Single changes to a minibinder against the MvaT DNA-binding domain-containing protein

Target sequence: MSILATYLQKEQQLKQLQDKLEQLKNDDRLKAELEFKEKLEALMEKFDKSAVDVIRLLNPKSAPANASSSTKSTGRAKRKLKIFKNPNTGEVVETRGGNQKTLKAWKDEHGAETVESWLVREEA

Starting binder, 63 residues: SPFMSPGARRRARRNMRFARELLRIYRDTYGADSPEAERRMRALATRLARSMGGVDYRELLNQ

The predicted pose of the binder on its target:
């Protein structure tokens, strides 16, 4: 085999290895992004955060004005912070409204009267 | 701040917990062992700290 033929063969092998490494890096990056997305979604559910809420936390000046703006009503001095604890899971939910996603899920599963009995305290 | 209502203080603490958990998930997923990863982590922490009234971003990273 000529020196030139050996060089070209080695160059092709290097190219193939480089391409394989690039593909593996892209696959690992995609897997990491999917894992992050799943964990972020679980965290948002635990804290009853919507995508708008997260955008507001990341870009406070650019958050839509109507996102969670209903909590800024003129009656906010009367609103109580309600803290619920699920005795089945130990999970705690803090809300000033009744429309929290986690609290709604509990009411759907256990009944509204049952979940209301889980109220640990109210704070003005 | 000591002048916040009790409800506002609870919301602030809850947002603080959310921010710390988010940063922990980010670090566990993408790592922090390169200058670029550290820059991205710091940028995310800085952004979160601003939304919480100017908390020092380093307080978020120390958990």
């Amino acid at each position: 085999m000529s020196i030139l033929a050996t060089y070209l063969q080695k160059e092709q092998q290097l190219k193939q290895l480089q391409d394989k490494l690039e593909q593996l890096k892209n696959d690992d990056r995609l897997k990491a992004e999917l894992e992050f997305k799943e964990k972020l979604e679980a965290l948002m559910e635990k804290f009853d955060k919507s995508a708008v809420d997260v955008i507001r936390l990341l870009n406070p000046k650019s958050a839509p004005a109507n996102a969670s703006s209903s909590t800024k009503s003129t009656g906010r001095a009367k609103r109580k912070l309600k803290i619920f604890k699920n005795p089945n899971t130990g999970e705690v939910v803090e809300t000033r409204g009744g429309n929290q996603k986690t609290l709604k899920a509990w009411k759907d599963e256990h009944g509204a009267e049952t979940v209301e009995s889980w109220l640990v305290r109210e704070e003005a | 701040s000591p002048f916040m209502s009790p409800g506002a203080r609870r919301r602030a603490r809850r947002n603080m917990r959310f921010a710390r958990e988010l940063l922990r998930i980010y670090r566990d997923t993408y790592g922090a062992d390169s200058p670029e990863a550290e820059r991205r982590m710091r940028a995310l922490a800085t952004r979160l700290a601003r939304s919480m009234g100017g908390v020092d971003y380093r307080e978020l990273l120390n958990q």

The site is a mostly helical stretch of the target, roughly L30 to P60, with hydrophobic side chains such as F36, L43, F47, L57 and L58 set among charged ones. The binder starts with its first helix lying along target A32 to F47 and its second against L57 and L58. All structures and binding outcomes here come from computation, not experiment. Each variant is compared with the incumbent, the best design up to that point.

Honestly, the S51->F mutant looks like a large step backward in predicted binding. Binder S51, in the second helix, rests against target L57 and hydrogen-bonds to its backbone. With phenylalanine there is no reliable model of the complex. The ring cannot make that bond and may be too big for the space in this pose.

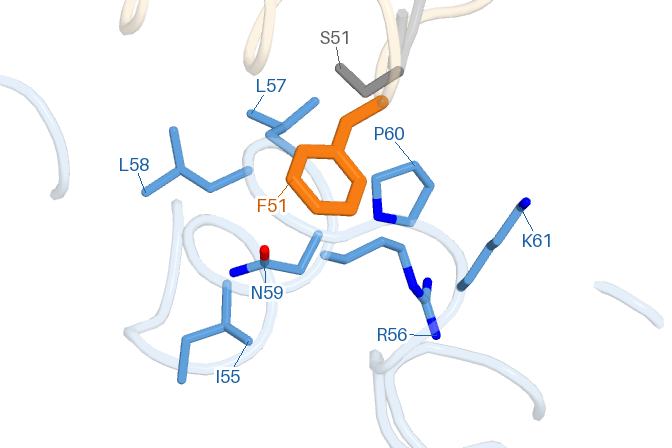
S51->F laid onto the earlier pose near target L57, L58 and P60, with the old side chain gray, the new one orange and target residues blue. Here and below, any dashes link polar atoms that lie close in one sampled model; only those that persist from model to model count as bonds in the text.

The S51->L form of the binder is predicted to grip the target far less tightly. Again no dependable pose emerges. Leucine, like phenylalanine, adds bulk and removes the hydroxyl, so either could be the trouble beside target L57.

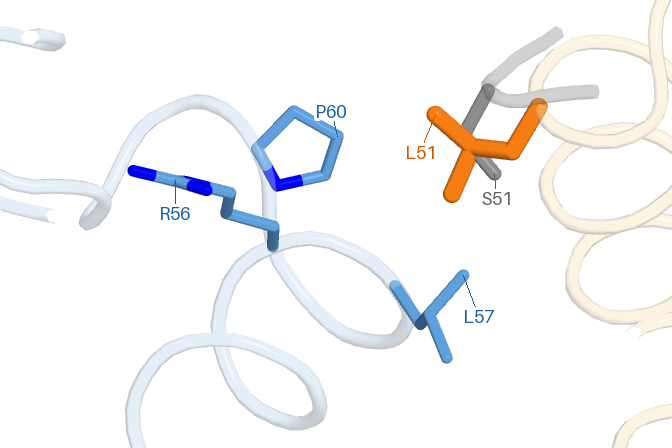
S51->L near target R56, L57 and P60.

If the binder is given R47->K, it will likely bind the target no differently. Both side chains lie against target L58 from the second helix, suggesting that either aliphatic stalk will serve. R47 stays.

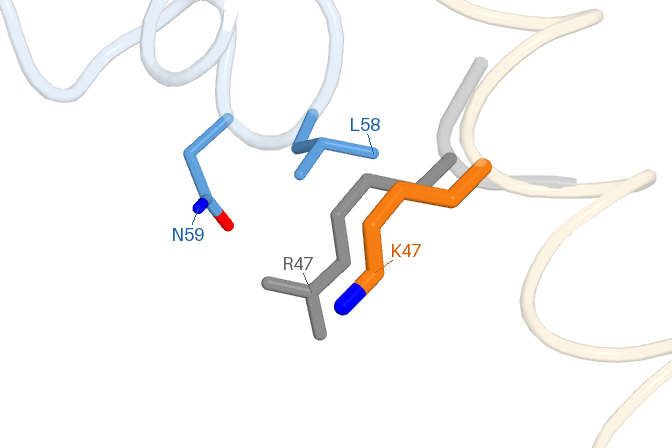
R47->K near target L58 and N59.

For the N15->V variant, we'd expect binding on par with the incumbent's. Binder N15, in the first helix, hydrogen-bonds to target K49. Valine only grazes K49 and L57, and the pose moves. The hydrogen bond appears dispensable, but nothing is gained and N15 stays.

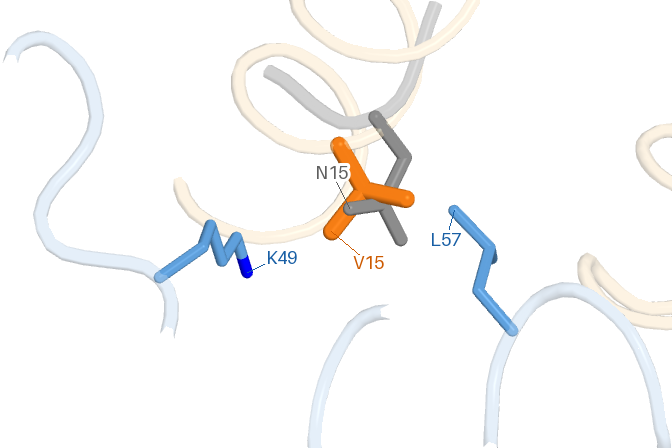
N15->V near target K49 and L57.

Relative to the incumbent, T29->I makes for a better predicted binder. Threonine at this first-helix position contacts target A32 and F36. Isoleucine keeps both and also reaches E35. It retains threonine's branched shape while trading the hydroxyl for more hydrocarbon, which plausibly covers the alanine and the aromatic ring better. This variant becomes the incumbent.

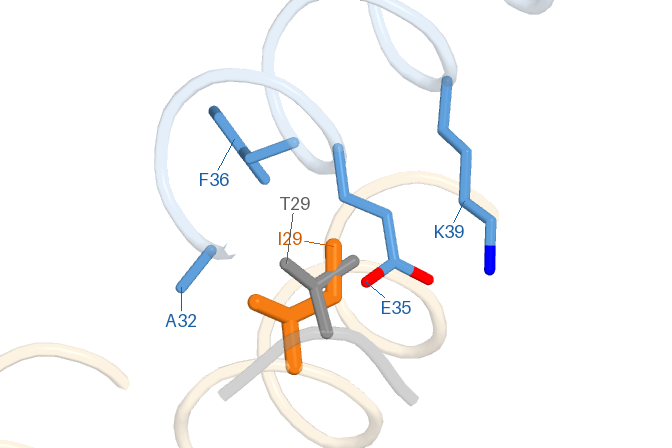
T29->I near target A32, E35, F36 and K39.

In the R50->M variant, modelled recognition of the target equals the incumbent's. Methionine sits against target P60 just as the second-helix arginine does, while binder E21 loses touch with target F47. A long neutral chain seems to be enough in this pose, but brings no advantage, so R50 stays.

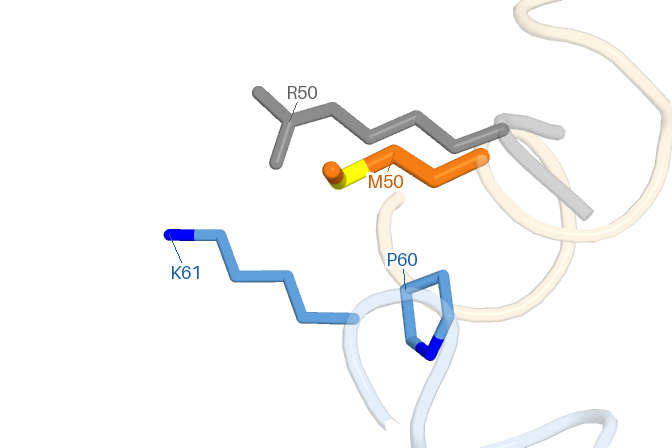
R50->M near target P60 and K61.

The L22->Q mutant looks like a major setback for predicted binding. Binder L22, in the first helix, leans on target F36, and with glutamine the complex cannot be modelled with confidence. An amide probably fares badly among hydrophobic neighbors that offer it no hydrogen-bonding partner.

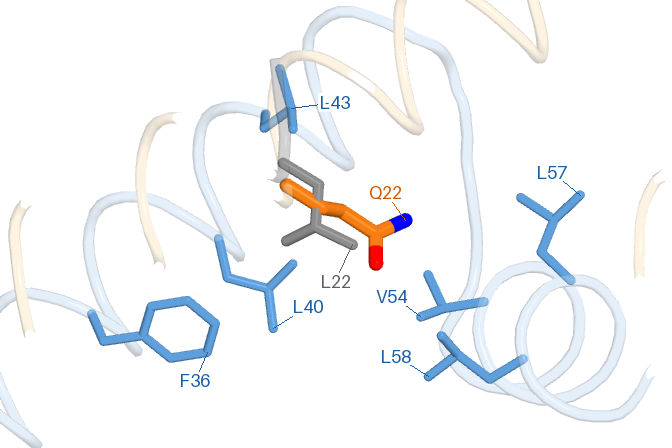
L22->Q laid onto the earlier pose near target F36, L40, L43 and L58.

The V55->P form is predicted to grip the target more tightly. Binder position 55 lies in the loop after the second helix, and neither valine nor proline holds a steady contact with the target. The pose shifts, however. Binder L22 now reaches target L40 and L43, and binder M41 meets F36. In exchange, binder E21 leaves target F47, I25 leaves L43 and Y30 leaves F36. Proline restricts the backbone, so it may set the loop in a shape that favors this seating, though the contacts alone do not establish the cause. The incumbent now carries T29->I + V55->P.

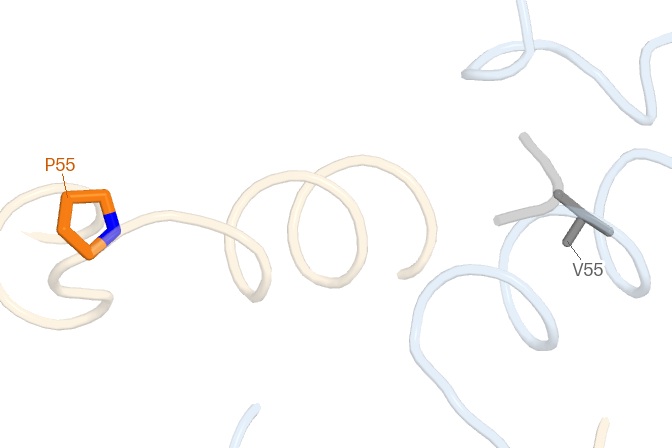
V55->P, with the old binder laid onto the new pose and no target residue near enough to draw.

Given R42->I, the binder will likely bind much as before. Binder R42, in the second helix, lies against target L58 and hydrogen-bonds to its backbone. Isoleucine keeps only the packing, which appears sufficient. R42 stays.

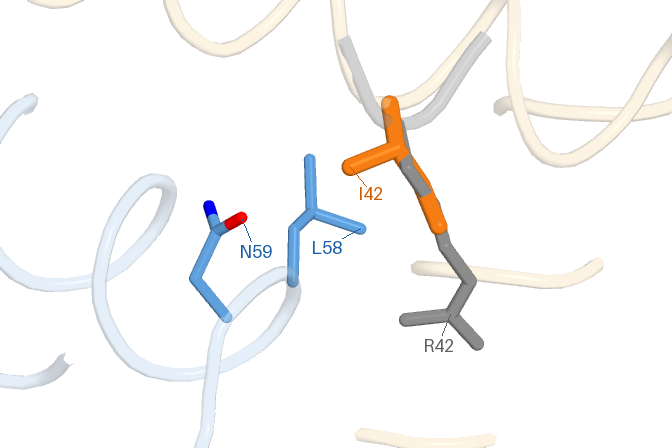
R42->I near target L58 and N59.

For the R50->V variant, we'd expect binding far weaker than the incumbent's. In the current pose, binder R50 rests on target I55, whereas valine merely brushes P60. The binder shifts, with L22 losing target L40 and L43, and N15 losing L57. Binder I25 regains target L43, Y30 regains F36 and L48 meets L58, without making up the deficit. Valine may be too short to support the newer seating.

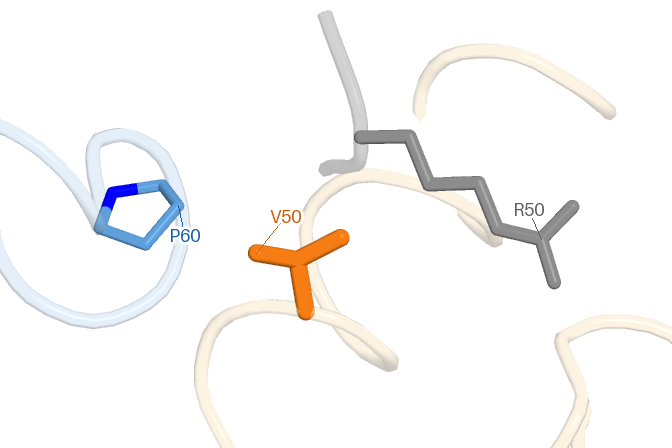
R50->V near target P60.

Compared with the incumbent, R50->N makes for a much poorer predicted binder. Asparagine finds no lasting contact in place of the one with target I55. The pose moves, with the same losses at binder N15 and L22 that valine causes. Since a short polar and a short nonpolar residue both do badly, length may be what matters. That fits the tolerance of methionine, although methionine was tried only in the earlier pose.

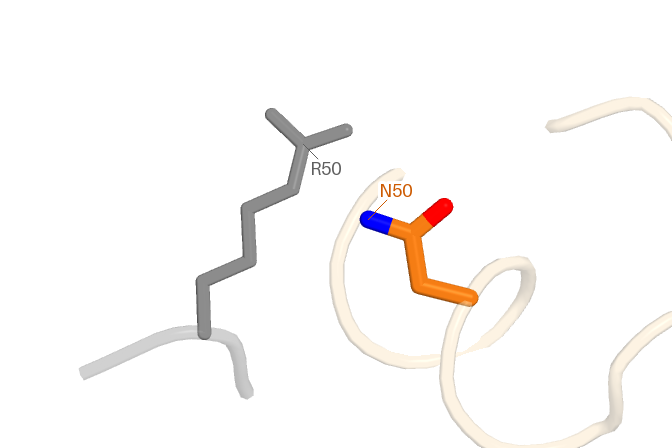
R50->N, with no target residue near enough to draw.

In the L61->V variant, predicted recognition matches the incumbent's. Binder L61, in the third helix, touches target L34, and the shorter valine gives up that contact. It appears to be a peripheral one. L61 stays.

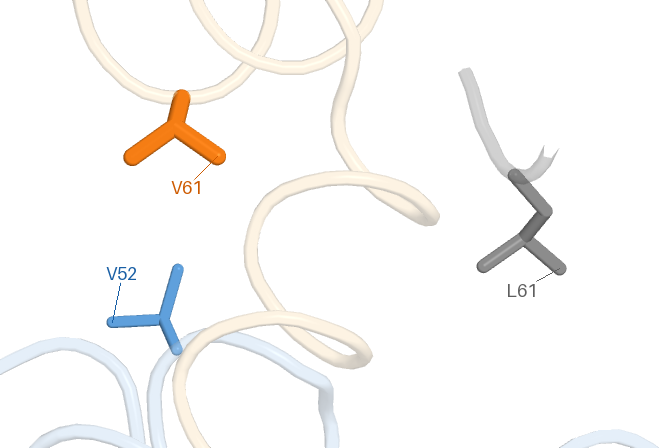
L61->V near target V52.

Honestly, the A45->L mutant looks like a step backward in modelled binding. Binder A45, in the second helix, sits against target F36. Leucine keeps F36 and adds L40 and L58, but binder M41 loses F36 and L58, and binder T46 loses its hydrogen bond to target N59. The larger side chain seems to win its contacts by crowding out its neighbors.

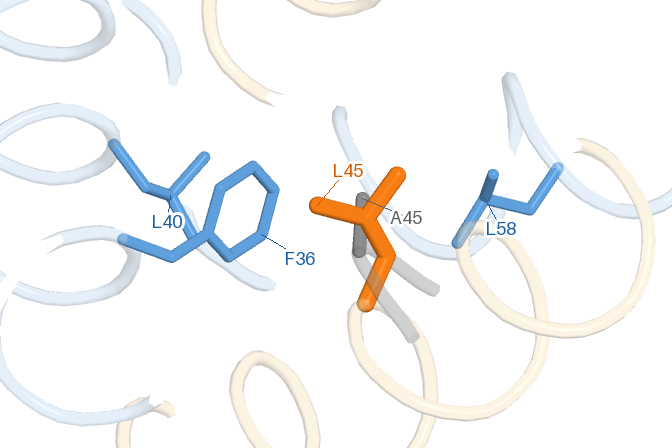
A45->L near target F36, L40 and L58.

The F18->A form is predicted to grip the target much less tightly. From the first helix, binder F18 reaches target L43, M44, F47, K49, V54 and L57, and alanine retains only F47. Binder T46 also loses its bond to target N59, and M52 comes off M44. New contacts appear: binder R14 bonds to the backbone of target K46, E21 forms a salt bridge with K46, and I29 touches K39. These apparently cannot replace a ring filling a largely hydrophobic pocket.

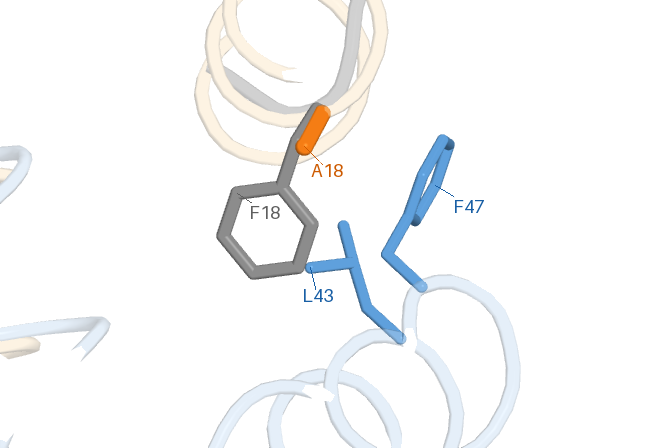
F18->A near target L43 and F47.

With Y57->S, the binder will likely bind no differently. Binder Y57, in the third helix, has no steady hold on the target, and serine only skims target V52. There seems to be little at stake here, and Y57 stays.

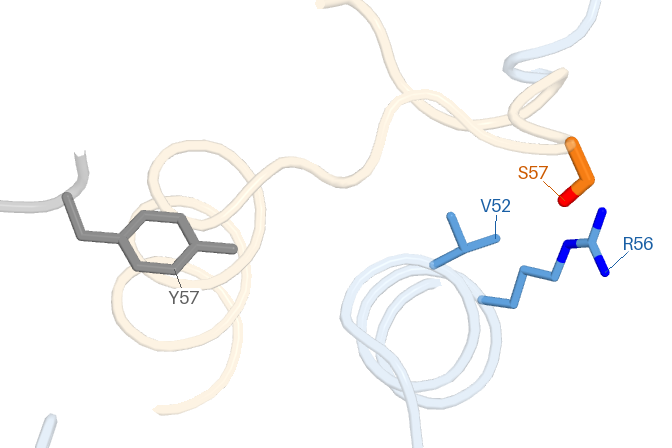
Y57->S near target V52 and R56.

For the R42->V variant, we'd expect binding level with the incumbent's. Like isoleucine, valine keeps the contact with target L58 and drops the hydrogen bond to its backbone. Together the two suggest that some hydrocarbon against L58 is all this position needs. R42 stays.

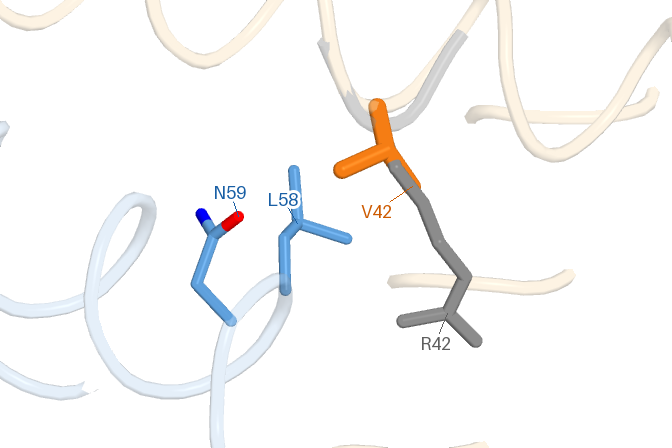
R42->V near target L58 and N59.

Relative to the incumbent, L22->K makes for a far poorer predicted binder. Binder L22 now nestles among target F36, L40 and L43, and lysine leaves no trustworthy pose. Burying a charge there should be costly. As with glutamine, the likely problem is a polar group in an oily patch.

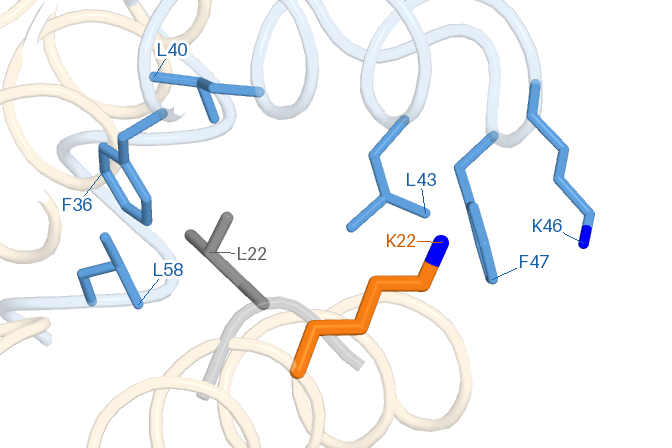
L22->K laid onto the earlier pose near target F36, L40 and L43.

In the A45->G variant, predicted recognition is much poorer than the incumbent's. Glycine loses alanine's contact with target F36, and the pose shifts. Binder M41 comes away from target F36 and L58, and R42 loses its bond to the L58 backbone, while I25 and Y30 return to target L43 and F36. Glycine may both leave a gap and loosen the helix. With leucine also unfavorable, a methyl group looks like the size that fits.

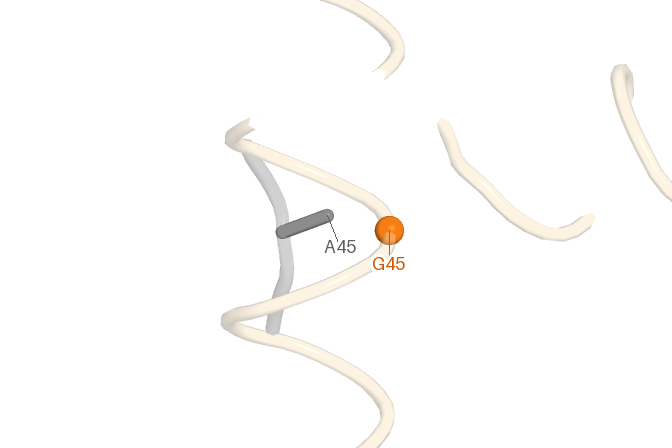
A45->G, with no target residue near enough to draw.

The S51->F mutant, made on the current incumbent, looks like a wash in predicted binding. Binder S51 no longer has its contact with target L57, and phenylalanine makes no steady contact either. The change that was so damaging in the starting design is probably harmless now because the position has moved off the target. S51 stays.

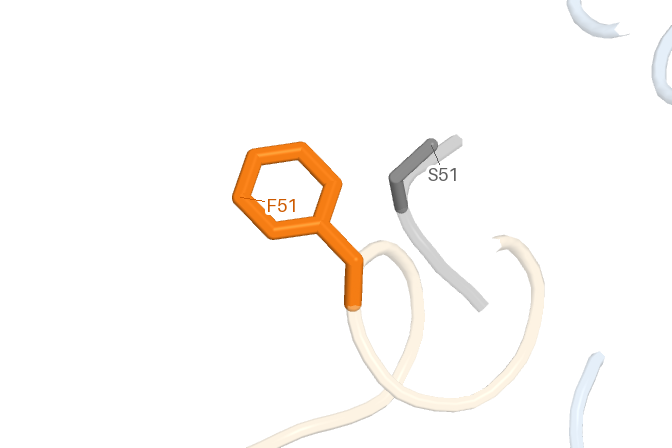
S51->F, with no target residue near enough to draw.

The best design overall carries T29->I + V55->P. It is predicted to bind far better than the starting design, and its interface is modelled with confidence.

Final binder: SPFMSPGARRRARRNMRFARELLRIYRDIYGADSPEAERRMRALATRLARSMGGPDYRELLNQ

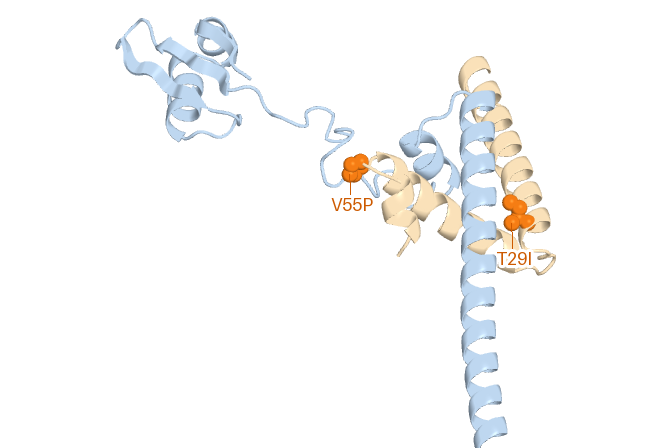
The whole final complex, with the target pale blue, the binder pale orange and the side chains that differ from the start as orange spheres.

The predictions favor a binder that covers the target's hydrophobic face with closely fitted nonpolar side chains. On the binder's first helix, that means a large ring at 18 for the pocket around target L43, M44, F47, V54 and L57, leucine at 22 against F36, L40 and L43, and isoleucine at 29 over A32, E35 and F36. On the second helix, they favor alanine at 45 against target F36 and a long side chain at 50, where arginine reaches I55. Proline at 55 is favored in the following loop, apparently through the overall pose. Binder M41, L48, A49 and M52 add further nonpolar contacts in the final model, though none is varied here.

Position 42 accepts arginine, isoleucine or valine against target L58, and the changes tried at 15, 47, 57 and 61 make little predicted difference, though those at 15 and 47 precede the change of pose. The predictions disfavor polar or charged residues at 22, loss of the ring at 18, either leucine or glycine at 45, and short side chains at 50. Bulk at 51 is disfavored while that position sits against target L57, so a position's tolerance is worth checking again whenever the pose moves.